# Nanobody edits against an Inhibitor I9 domain-containing protein

The target is an Inhibitor I9 domain-containing protein from Tricholomatineae; the binder is a nanobody (VHH). All the structures and outcomes below are computed, and none has been measured at the bench.

Target: MSQSRSIIVFKESASMEDVRHLMDEVKQNGGHITNVYDSLFKGFAAVMSDTQLHTLQSAAKFRSSVIDYIESDGIVTTFA

Starting design: EVQLVESGGGLVQAGGSLRLSCVASGITVSTTGIAWYRQPPGNERDWVATIFRSLTLYADSVKGRFTVSRDNAKNTLYLQMNSLEPEDTATYYCWDEENEIWGQGTLVTVSS

Modelled complex:
């Protein structure tokens, strides 16, 4: 199965608690957090399945979203 | 036609619990992003929680006290509210994130 690494950038109004909560949701659904950012912007980088990535990309468009945008950073592929 | 109908509001003592329902039609709750908002008297609508597929998110003010869930067979969302405080007093609304439709709301009053 392929997974991709993405950077989730949060709105300026988001708290680090919002960031941590979403990281927990990503981990609960099989994703892996690789970096956490709290200096120039709030966010994290994670390796996650295409399904989970598409869910977050759709959710980023919601009125309720604390996500500003998601940027793809690369694809991690496992070869047998 | 998309409709969201909230129910379950009422008067509850501080520290109590209440479960709100949001019955949906015209959409499928298992695949649609839906949020709970609340509007305290004289204030703007504030986000409370969102459920979308496997994703659940909560406002800081309700984390640990409120739980959003759904029953796909009844096409219904729930908001379980525990450890209620007077500050939770508001009209609670469902919001369809994708079709941009509000429900009519259900009033929750928390007395001290």
């Amino acid at each position: 199965m392929s997974q991709s690494r993405s950077i989730i950038v949060f709105k300026e109004s988001a708290s680090m608690e919002d960031v941590r909560h979403l990281m927990d949701e990503v981990k609960q659904n099989g994703g892996h957090i690789t970096n956490v950012y709290d200096s120039l912007f709030k966010g994290f980088a994670a390796v996650m399945s295409d399904t989970q990535l598409h869910t977050l990309q759709s959710a980023a468009k919601f009125r309720s979203s604390v996500i500003d945008y998601i940027e793809s950073d690369g694809i991690v592929t496992t070869f047998a | 036609e998309v409709q969201l109908v909230e129910s379950g509001g009422g008067l509850v003592q501080a520290g109590g619990s209440l479960r709100l329902s949001c019955v949906a039609s015209g959409i499928t709750v298992s695949t649609t992003g839906i949020a709970w908002y609340r509007q305290p008297p004289g204030n703007e609508r504030d986000w409370v929680a969102t459920i979308f597929r496997s994703l659940t998110l909560y406002a800081d003010s309700v984390k640990g006290r409120f739980t959003v869930s759904r029953d796909n067979a009844k096409n219904t969302l729930y908001l379980q509210m525990n450890s209620l405080e007077p500050e939770d007093t508001a009209t609670y609304y469902c919001w369809d994130e994708e079709n941009e439709i509000w429900g009519q709301g259900t009033l929750v009053t928390v007395s001290s």

Numbering runs sequentially along each chain, so it won't match the usual antibody schemes.

In the starting pose, CDR2 does most of the work. Binder Phe52 packs on the target's Thr55, Ser58, Ala59 and Phe62, while Leu55 sits on Glu25 and Leu56. Thr56 hydrogen-bonds to target His21 through its backbone and to Glu25 through its side chain. Next to the loop, framework Lys63 forms a salt bridge with the target's Asp18. In CDR3, Trp95 packs on target Arg63, and Glu97 packs on Phe62 and hydrogen-bonds to Ser64 and to the backbone of Arg63.

Each edit below is made on the baseline, meaning the best design so far. An edit is carried forward only if the variant is predicted to beat it.

## 1. p.Leu55Gln

The edit swaps a CDR2 leucine for glutamine. The grip of the p.Leu55Gln variant on the target is predicted to loosen greatly. In the baseline, Leu55 rests on the target's Glu25 and Leu56. With Gln55, the model finds no placement it trusts, so there are no new contacts to read. A likely reason is that a polar amide is a poor replacement for a greasy side chain beside Leu56.

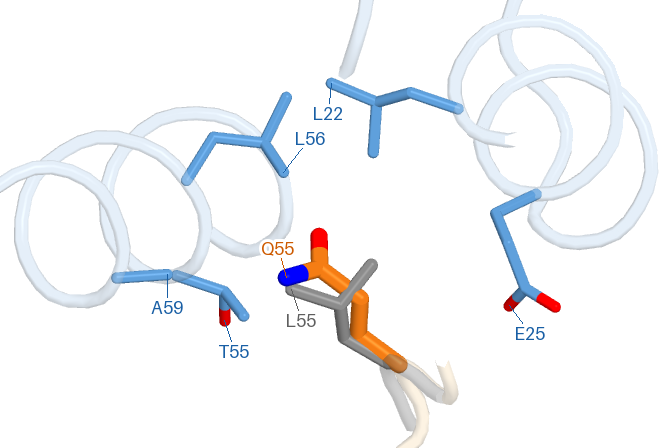
Close-up of p.Leu55Gln laid onto the earlier design's pose, old side chain gray, new one orange, and target residues blue, including Glu25 and Leu56. Here and below, any dashes link polar atoms that lie close in one sampled model; only those that persist from model to model count as bonds in the text.

## 2. p.Leu55Phe

The same position now receives phenylalanine. Once p.Leu55Phe is in the sequence, predicted affinity is much lower. Leu55 again starts out on target Glu25 and Leu56, and again the variant gets no reliable pose. Phenylalanine is hydrophobic, so polarity can't be the objection here. Its extra bulk may not fit the loop as it stands, but the contacts don't settle the matter.

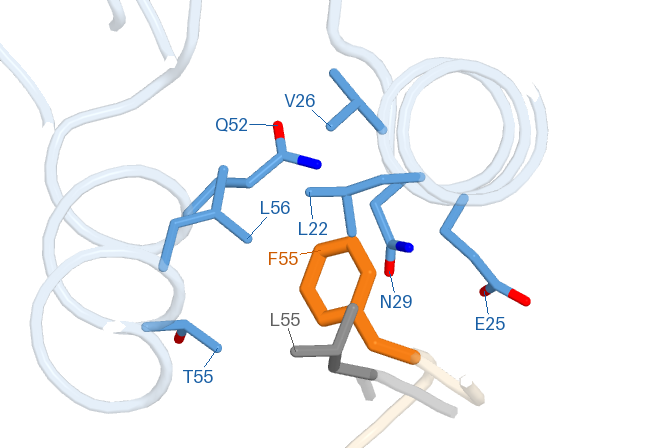
Close-up of p.Leu55Phe, with target residues including Leu22, Glu25, Val26 and Leu56.

## 3. p.Phe52Tyr, p.Leu55Phe and p.Leu57Phe

Three CDR2 edits arrive together. Entry for the triple variant of this binder, predicted verdict: improved binder. Tyr52 keeps Phe52's contacts with the target's Thr55, Ser58, Ala59 and Phe62. Phe55 reaches Leu22, Val26 and Thr55 as well as Glu25 and Leu56. Residue 57 moves from His21 to Leu22 and Val66. The wider hydrophobic contact probably helps, though the trial can't divide credit among the edits. Phe55 alone fares badly in trial 2, so its company seems to matter. All three edits join the baseline.

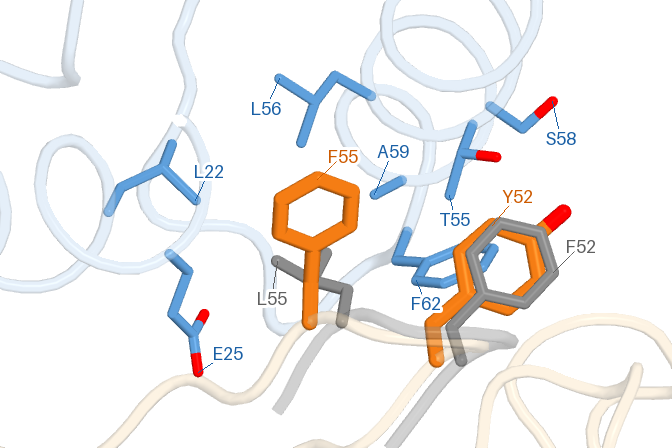
Close-up of p.Leu55Phe and p.Phe52Tyr, with target residues including Leu22, Leu56, Ala59 and Phe62.

## 4. p.Tyr52Lys

The new tyrosine is exchanged for lysine. For p.Tyr52Lys, the model expects binding to fall sharply. Tyr52 lies across the target's Thr55, Ser58, Ala59 and Phe62, and the lysine variant has no dependable pose to compare with it. The probable cost is the aromatic ring: lysine puts a charge where the baseline has a broad packing surface, and none of those four target residues is acidic.

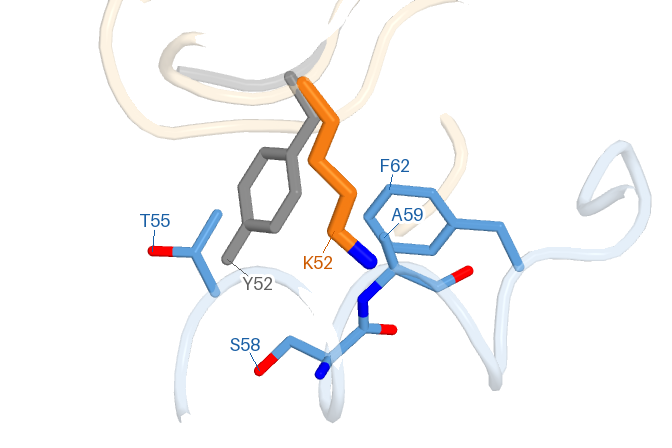
Close-up of p.Tyr52Lys laid onto the earlier design's pose, with target residues Thr55, Ser58, Ala59 and Phe62.

## 5. p.Glu97Met

This edit replaces a CDR3 glutamate with methionine. Summary line: p.Glu97Met and predicted binding to the target. Direction: steeply downward. Glu97 packs on target Phe62, and its side chain hydrogen-bonds to Ser64 and to the backbone of Arg63 and Ser64. The model can't place the variant with confidence. Methionine could still offer packing, but its side chain can't replace glutamate's charge or hydrogen bonds, which is the likely problem.

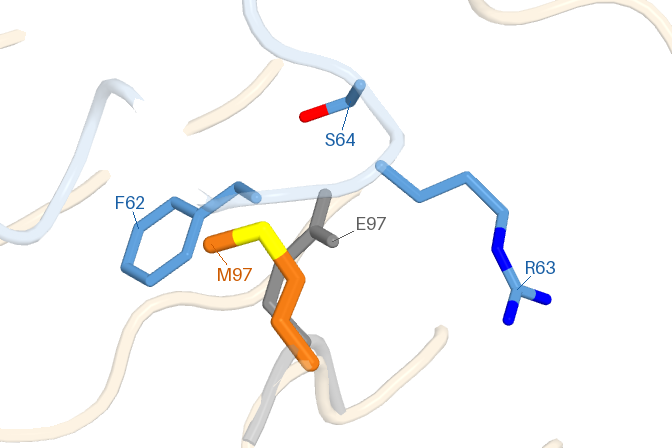
Close-up of p.Glu97Met laid onto the earlier design's pose, with target residues Phe62, Arg63 and Ser64.

## 6. p.Ser54Arg, p.Tyr58Ser and p.Glu97Met

Two CDR2 edits accompany the methionine from trial 5. The grip of this triple variant on the target is predicted to loosen greatly. In the baseline, Ser54 makes only marginal contact with target Glu25 and Asn29, Tyr58 packs on His21, and Glu97 holds Phe62, Arg63 and Ser64. No trustworthy pose emerges for the variant. Losing Glu97 may be enough to explain the drop, given trial 5; what the other two edits contribute can't be separated.

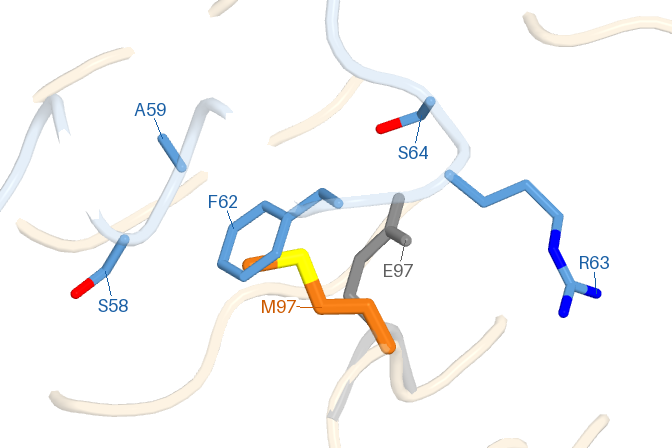
Close-up of p.Glu97Met from this trial, laid onto the earlier design's pose, with target residues including Phe62, Arg63 and Ser64.

## 7. p.Arg53Lys

One basic CDR2 residue replaces another. Once p.Arg53Lys is in the sequence, predicted affinity is higher. Arg53 packs on the target's Thr55, whereas Lys53 only grazes it. Elsewhere, binder Tyr37 gains a hydrogen bond to target Arg63, and binder Lys63 loses its packing on Glu17. The positive charge is kept, but these mixed changes don't really explain the gain. Lys53 joins the baseline.

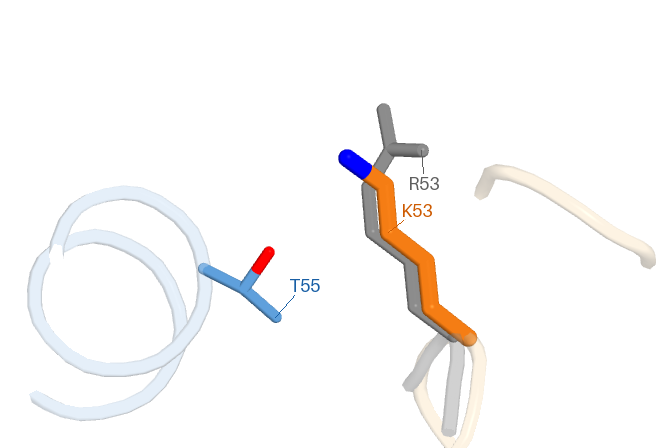
Close-up of p.Arg53Lys, with target residue Thr55.

## 8. p.Tyr52Arg

Position 52 is tested with arginine. Entry for the p.Tyr52Arg variant of this binder, predicted verdict: severely impaired binder. The baseline tyrosine packs on the target's Thr55, Ser58, Ala59 and Phe62; with arginine, the pose is too uncertain to interpret. As with lysine in trial 4, the likely trouble is a charged, non-aromatic chain in place of a ring.

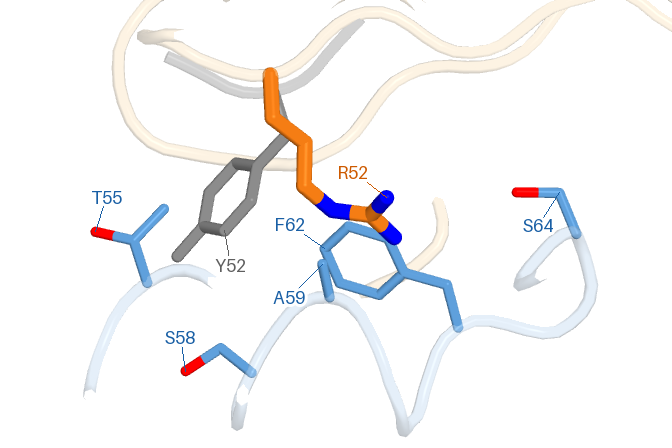
Close-up of p.Tyr52Arg laid onto the earlier design's pose, with target residues including Thr55, Ala59 and Phe62.

## 9. p.Trp95Phe

A CDR3 tryptophan becomes phenylalanine. For p.Trp95Phe, the model expects binding to rise. Both side chains pack on the target's Arg63. Around them, binder Lys63 regains packing on Glu17 and binder Glu98 packs on Phe62, while Tyr37 loses its hydrogen bond to Arg63. Perhaps the smaller ring keeps the essential aromatic contact and lets its surroundings settle better. Phe95 joins the baseline.

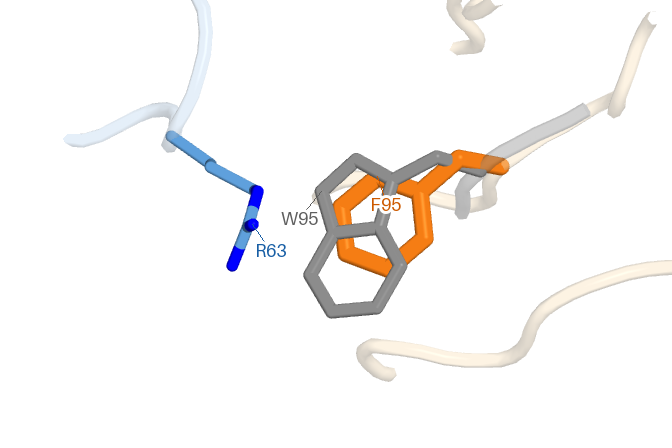
Close-up of p.Trp95Phe, with target residue Arg63.

## 10. p.Thr56Lys

This edit puts lysine in the middle of CDR2. Summary line: p.Thr56Lys and predicted binding to the target. Direction: steeply downward. Thr56 hydrogen-bonds to the target's His21 and Glu25 through both backbone and side chain. Lys56 keeps only the backbone pair. Binder Trp47 and Phe57 also lose their packing on Val66, although Phe55 gains contact with Asn29. The lost side-chain hydrogen bonds are a plausible cause, and lysine's charge doesn't earn a salt bridge with Glu25 in return.

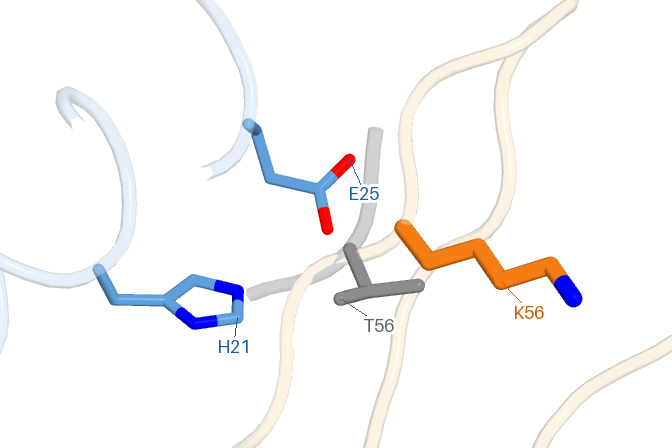
Close-up of p.Thr56Lys, with target residues His21 and Glu25.

## 11. p.Phe55Leu

Leucine returns to position 55, now with the other carried edits around it. The grip of the p.Phe55Leu variant on the target is predicted to loosen greatly. Phe55 packs on the target's Leu22, Glu25, Val26, Thr55 and Leu56; Leu55 gives up Leu22 and Val26. Ser54's hydrogen bond to Asn29 and Thr56's backbone bond to Glu25 disappear too. The smaller side chain probably fills the site less well.

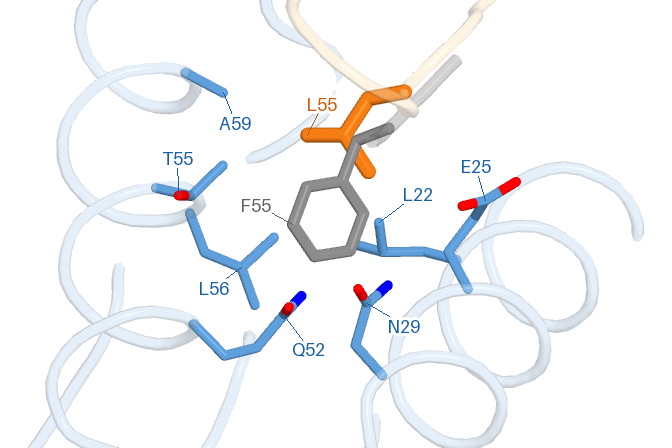
Close-up of p.Phe55Leu, with target residues including Leu22, Glu25, Thr55 and Leu56.

## 12. p.Phe55Thr

Threonine is smaller still, and partly polar. Once p.Phe55Thr is in the sequence, predicted affinity is much lower. Of Phe55's five packing partners on the target, Thr55 of the binder just brushes two, Glu25 and the target's own Thr55. Contact with Leu22, Val26 and Leu56 is gone, so lost hydrophobic packing is the natural suspect.

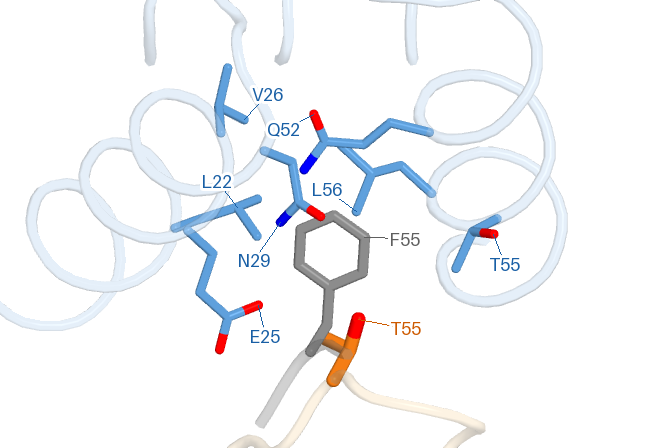
Close-up of p.Phe55Thr, with target residues including Leu22, Val26, Thr55 and Leu56.

## 13. p.Phe55Ile

Isoleucine keeps the position hydrophobic. Entry for the p.Phe55Ile variant of this binder, predicted verdict: severely impaired binder. Ile55 still packs on the target's Thr55 and Leu56 but not on Leu22, Glu25 or Val26, and Thr56's backbone bond to Glu25 is lost. Being hydrophobic doesn't seem to be enough here; the size of the phenylalanine ring likely matters too.

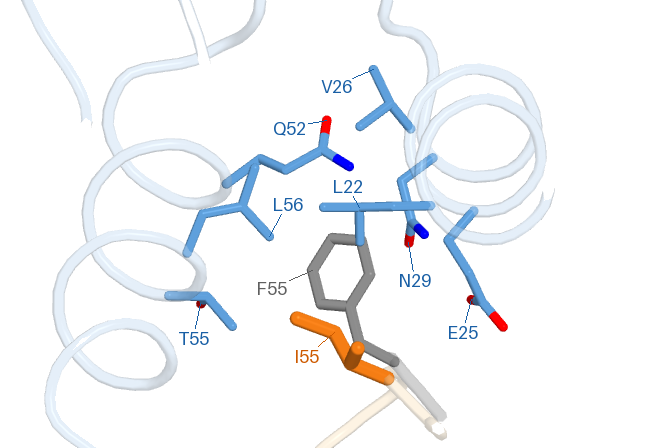
Close-up of p.Phe55Ile, with target residues including Leu22, Glu25, Val26 and Leu56.

## 14. p.Lys53Gln, p.Thr56His and p.Phe57Arg

Three CDR2 positions change at once. For this triple variant, the model expects binding to fall sharply. Gln53 hydrogen-bonds to the target's Thr55. His56 keeps a backbone bond to His21 but loses Thr56's other hydrogen bonds. Arg57 gains a salt bridge with Asp18 and a hydrogen bond to the backbone of Ser64, yet gives up Leu22. The new polar contacts apparently don't repay the losses, and the trial can't say which edit costs most.

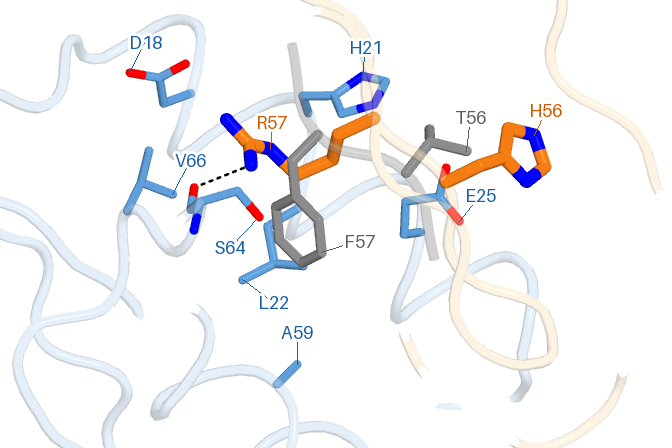
Close-up of p.Phe57Arg and p.Thr56His, with target residues including Asp18, His21, Leu22 and Glu25.

## 15. p.Tyr58Asp

A tyrosine at the end of CDR2 becomes aspartate. Summary line: p.Tyr58Asp and predicted binding to the target. Direction: downward. Tyr58 packs on the target's His21; Asp58 leaves it and comes lightly against Asp18. Losing the aromatic contact while setting two negative charges near each other is a reasonable explanation.

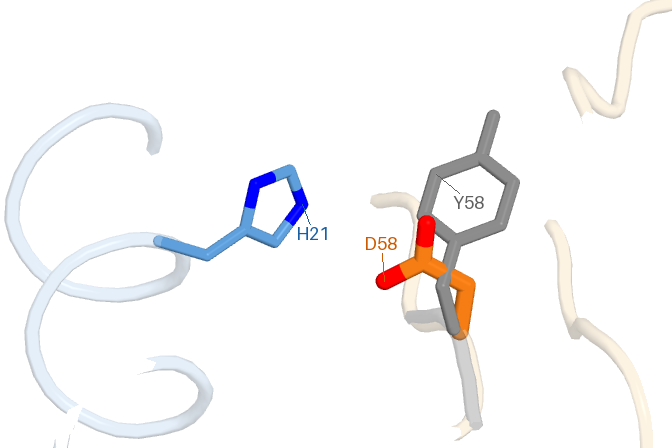
Close-up of p.Tyr58Asp, with target residue His21.

## 16. p.Thr50Ser, p.Ser54Tyr and p.Thr56Val

Three more CDR2 edits come as a set. The grip of this triple variant on the target is predicted to loosen greatly. The baseline has Thr50 packing on target Phe62 and hydrogen-bonding to Ser64, Ser54 hydrogen-bonding to Asn29, and Thr56 bonded to His21 and Glu25. The variant's pose is too unsure to show what survives. Valine can't make Thr56's side-chain hydrogen bonds, which may contribute, but no single edit can be blamed.

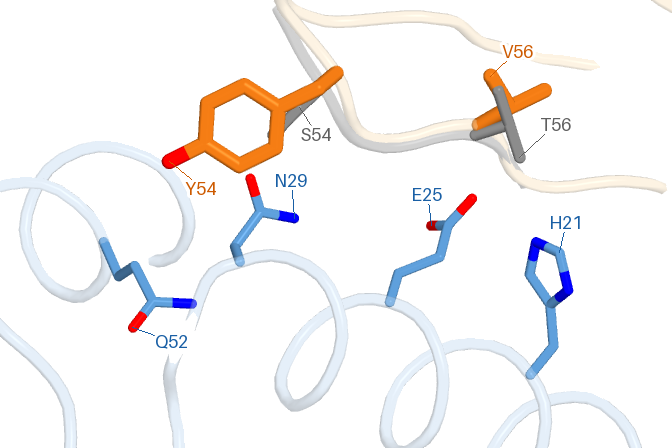
Close-up of p.Ser54Tyr and p.Thr56Val laid onto the earlier design's pose, with target residues His21, Glu25, Asn29 and Gln52.

## 17. p.Tyr58Glu

Position 58 now takes glutamate. Once p.Tyr58Glu is in the sequence, predicted affinity is lower. Like aspartate in trial 15, Glu58 trades the packing on target His21 for a faint touch on Asp18. The same inference fits: an aromatic contact is lost and like charges come close.

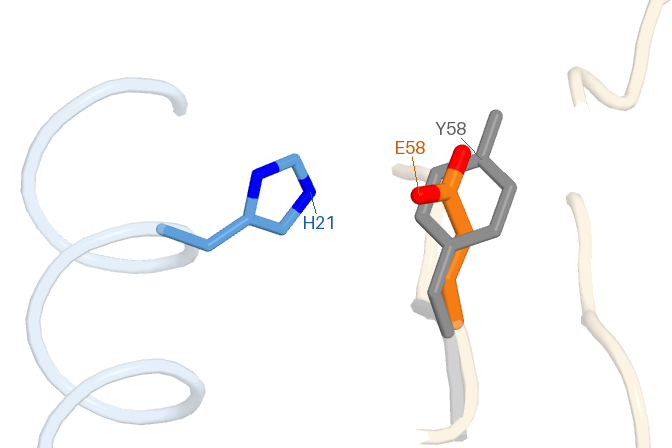
Close-up of p.Tyr58Glu, with target residue His21.

## 18. p.Phe55Lys

The last edit puts lysine at position 55. Entry for the p.Phe55Lys variant of this binder, predicted verdict: severely impaired binder. Phe55 packs on the target's Leu22, Glu25, Val26, Thr55 and Leu56, and the lysine variant yields no pose worth reading. Glu25 might seem to invite a positive charge, but the site's hydrophobic residues probably suit a charged chain poorly.

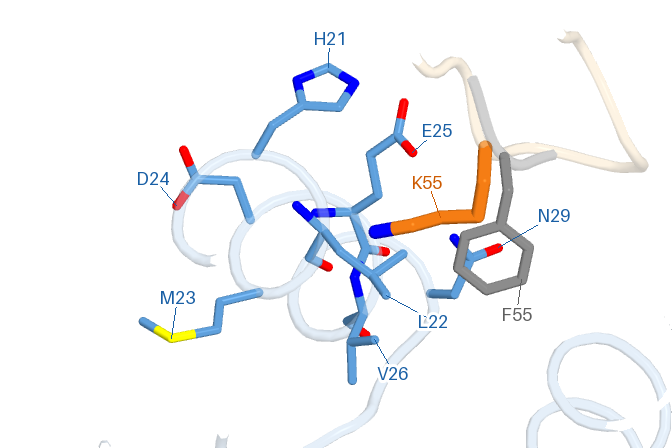
Close-up of p.Phe55Lys laid onto the earlier design's pose, with target residues including Leu22, Glu25 and Val26.

## The best design and what this target wants

The best design is the baseline standing since trial 9. It carries Tyr52, Lys53, Phe55, Phe57 and Phe95, and is predicted to bind far better than the starting design, with a confidently modelled interface.

Final design: EVQLVESGGGLVQAGGSLRLSCVASGITVSTTGIAWYRQPPGNERDWVATIYKSFTFYADSVKGRFTVSRDNAKNTLYLQMNSLEPEDTATYYCFDEENEIWGQGTLVTVSS

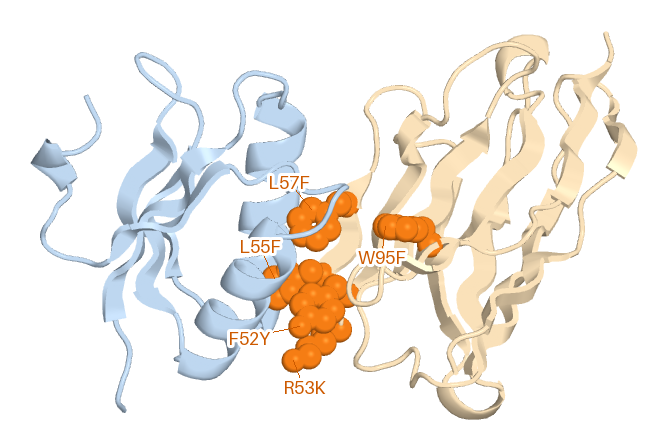
The whole final complex, target pale blue and binder pale orange, with side chains that differ from the start as orange spheres.

The predictions favor a CDR2 that covers the target's helices with aromatic side chains. Position 55 is the most thoroughly tested: in the improved loop, phenylalanine beats leucine, isoleucine, threonine and lysine. Since it fails alone in the starting design, it is best considered together with Tyr52 and Phe57, whose separate contributions remain unknown. Position 52 wants an aromatic ring rather than lysine or arginine, and position 58 wants tyrosine rather than an acid near the target's Asp18.

Between these, Thr56 appears to need a small side chain that can hydrogen-bond to His21 and Glu25; lysine fails there, while histidine and valine were tried only in company. In CDR3, the predictions favor keeping Glu97 for Arg63 and Ser64, and phenylalanine over tryptophan at position 95. Lysine is preferred to arginine at position 53, for reasons the contacts leave open.

What to avoid, then, is charge or lost bulk in the hydrophobic CDR2 contacts, extra negative charge near Asp18, and a side chain at position 97 that can't hydrogen-bond.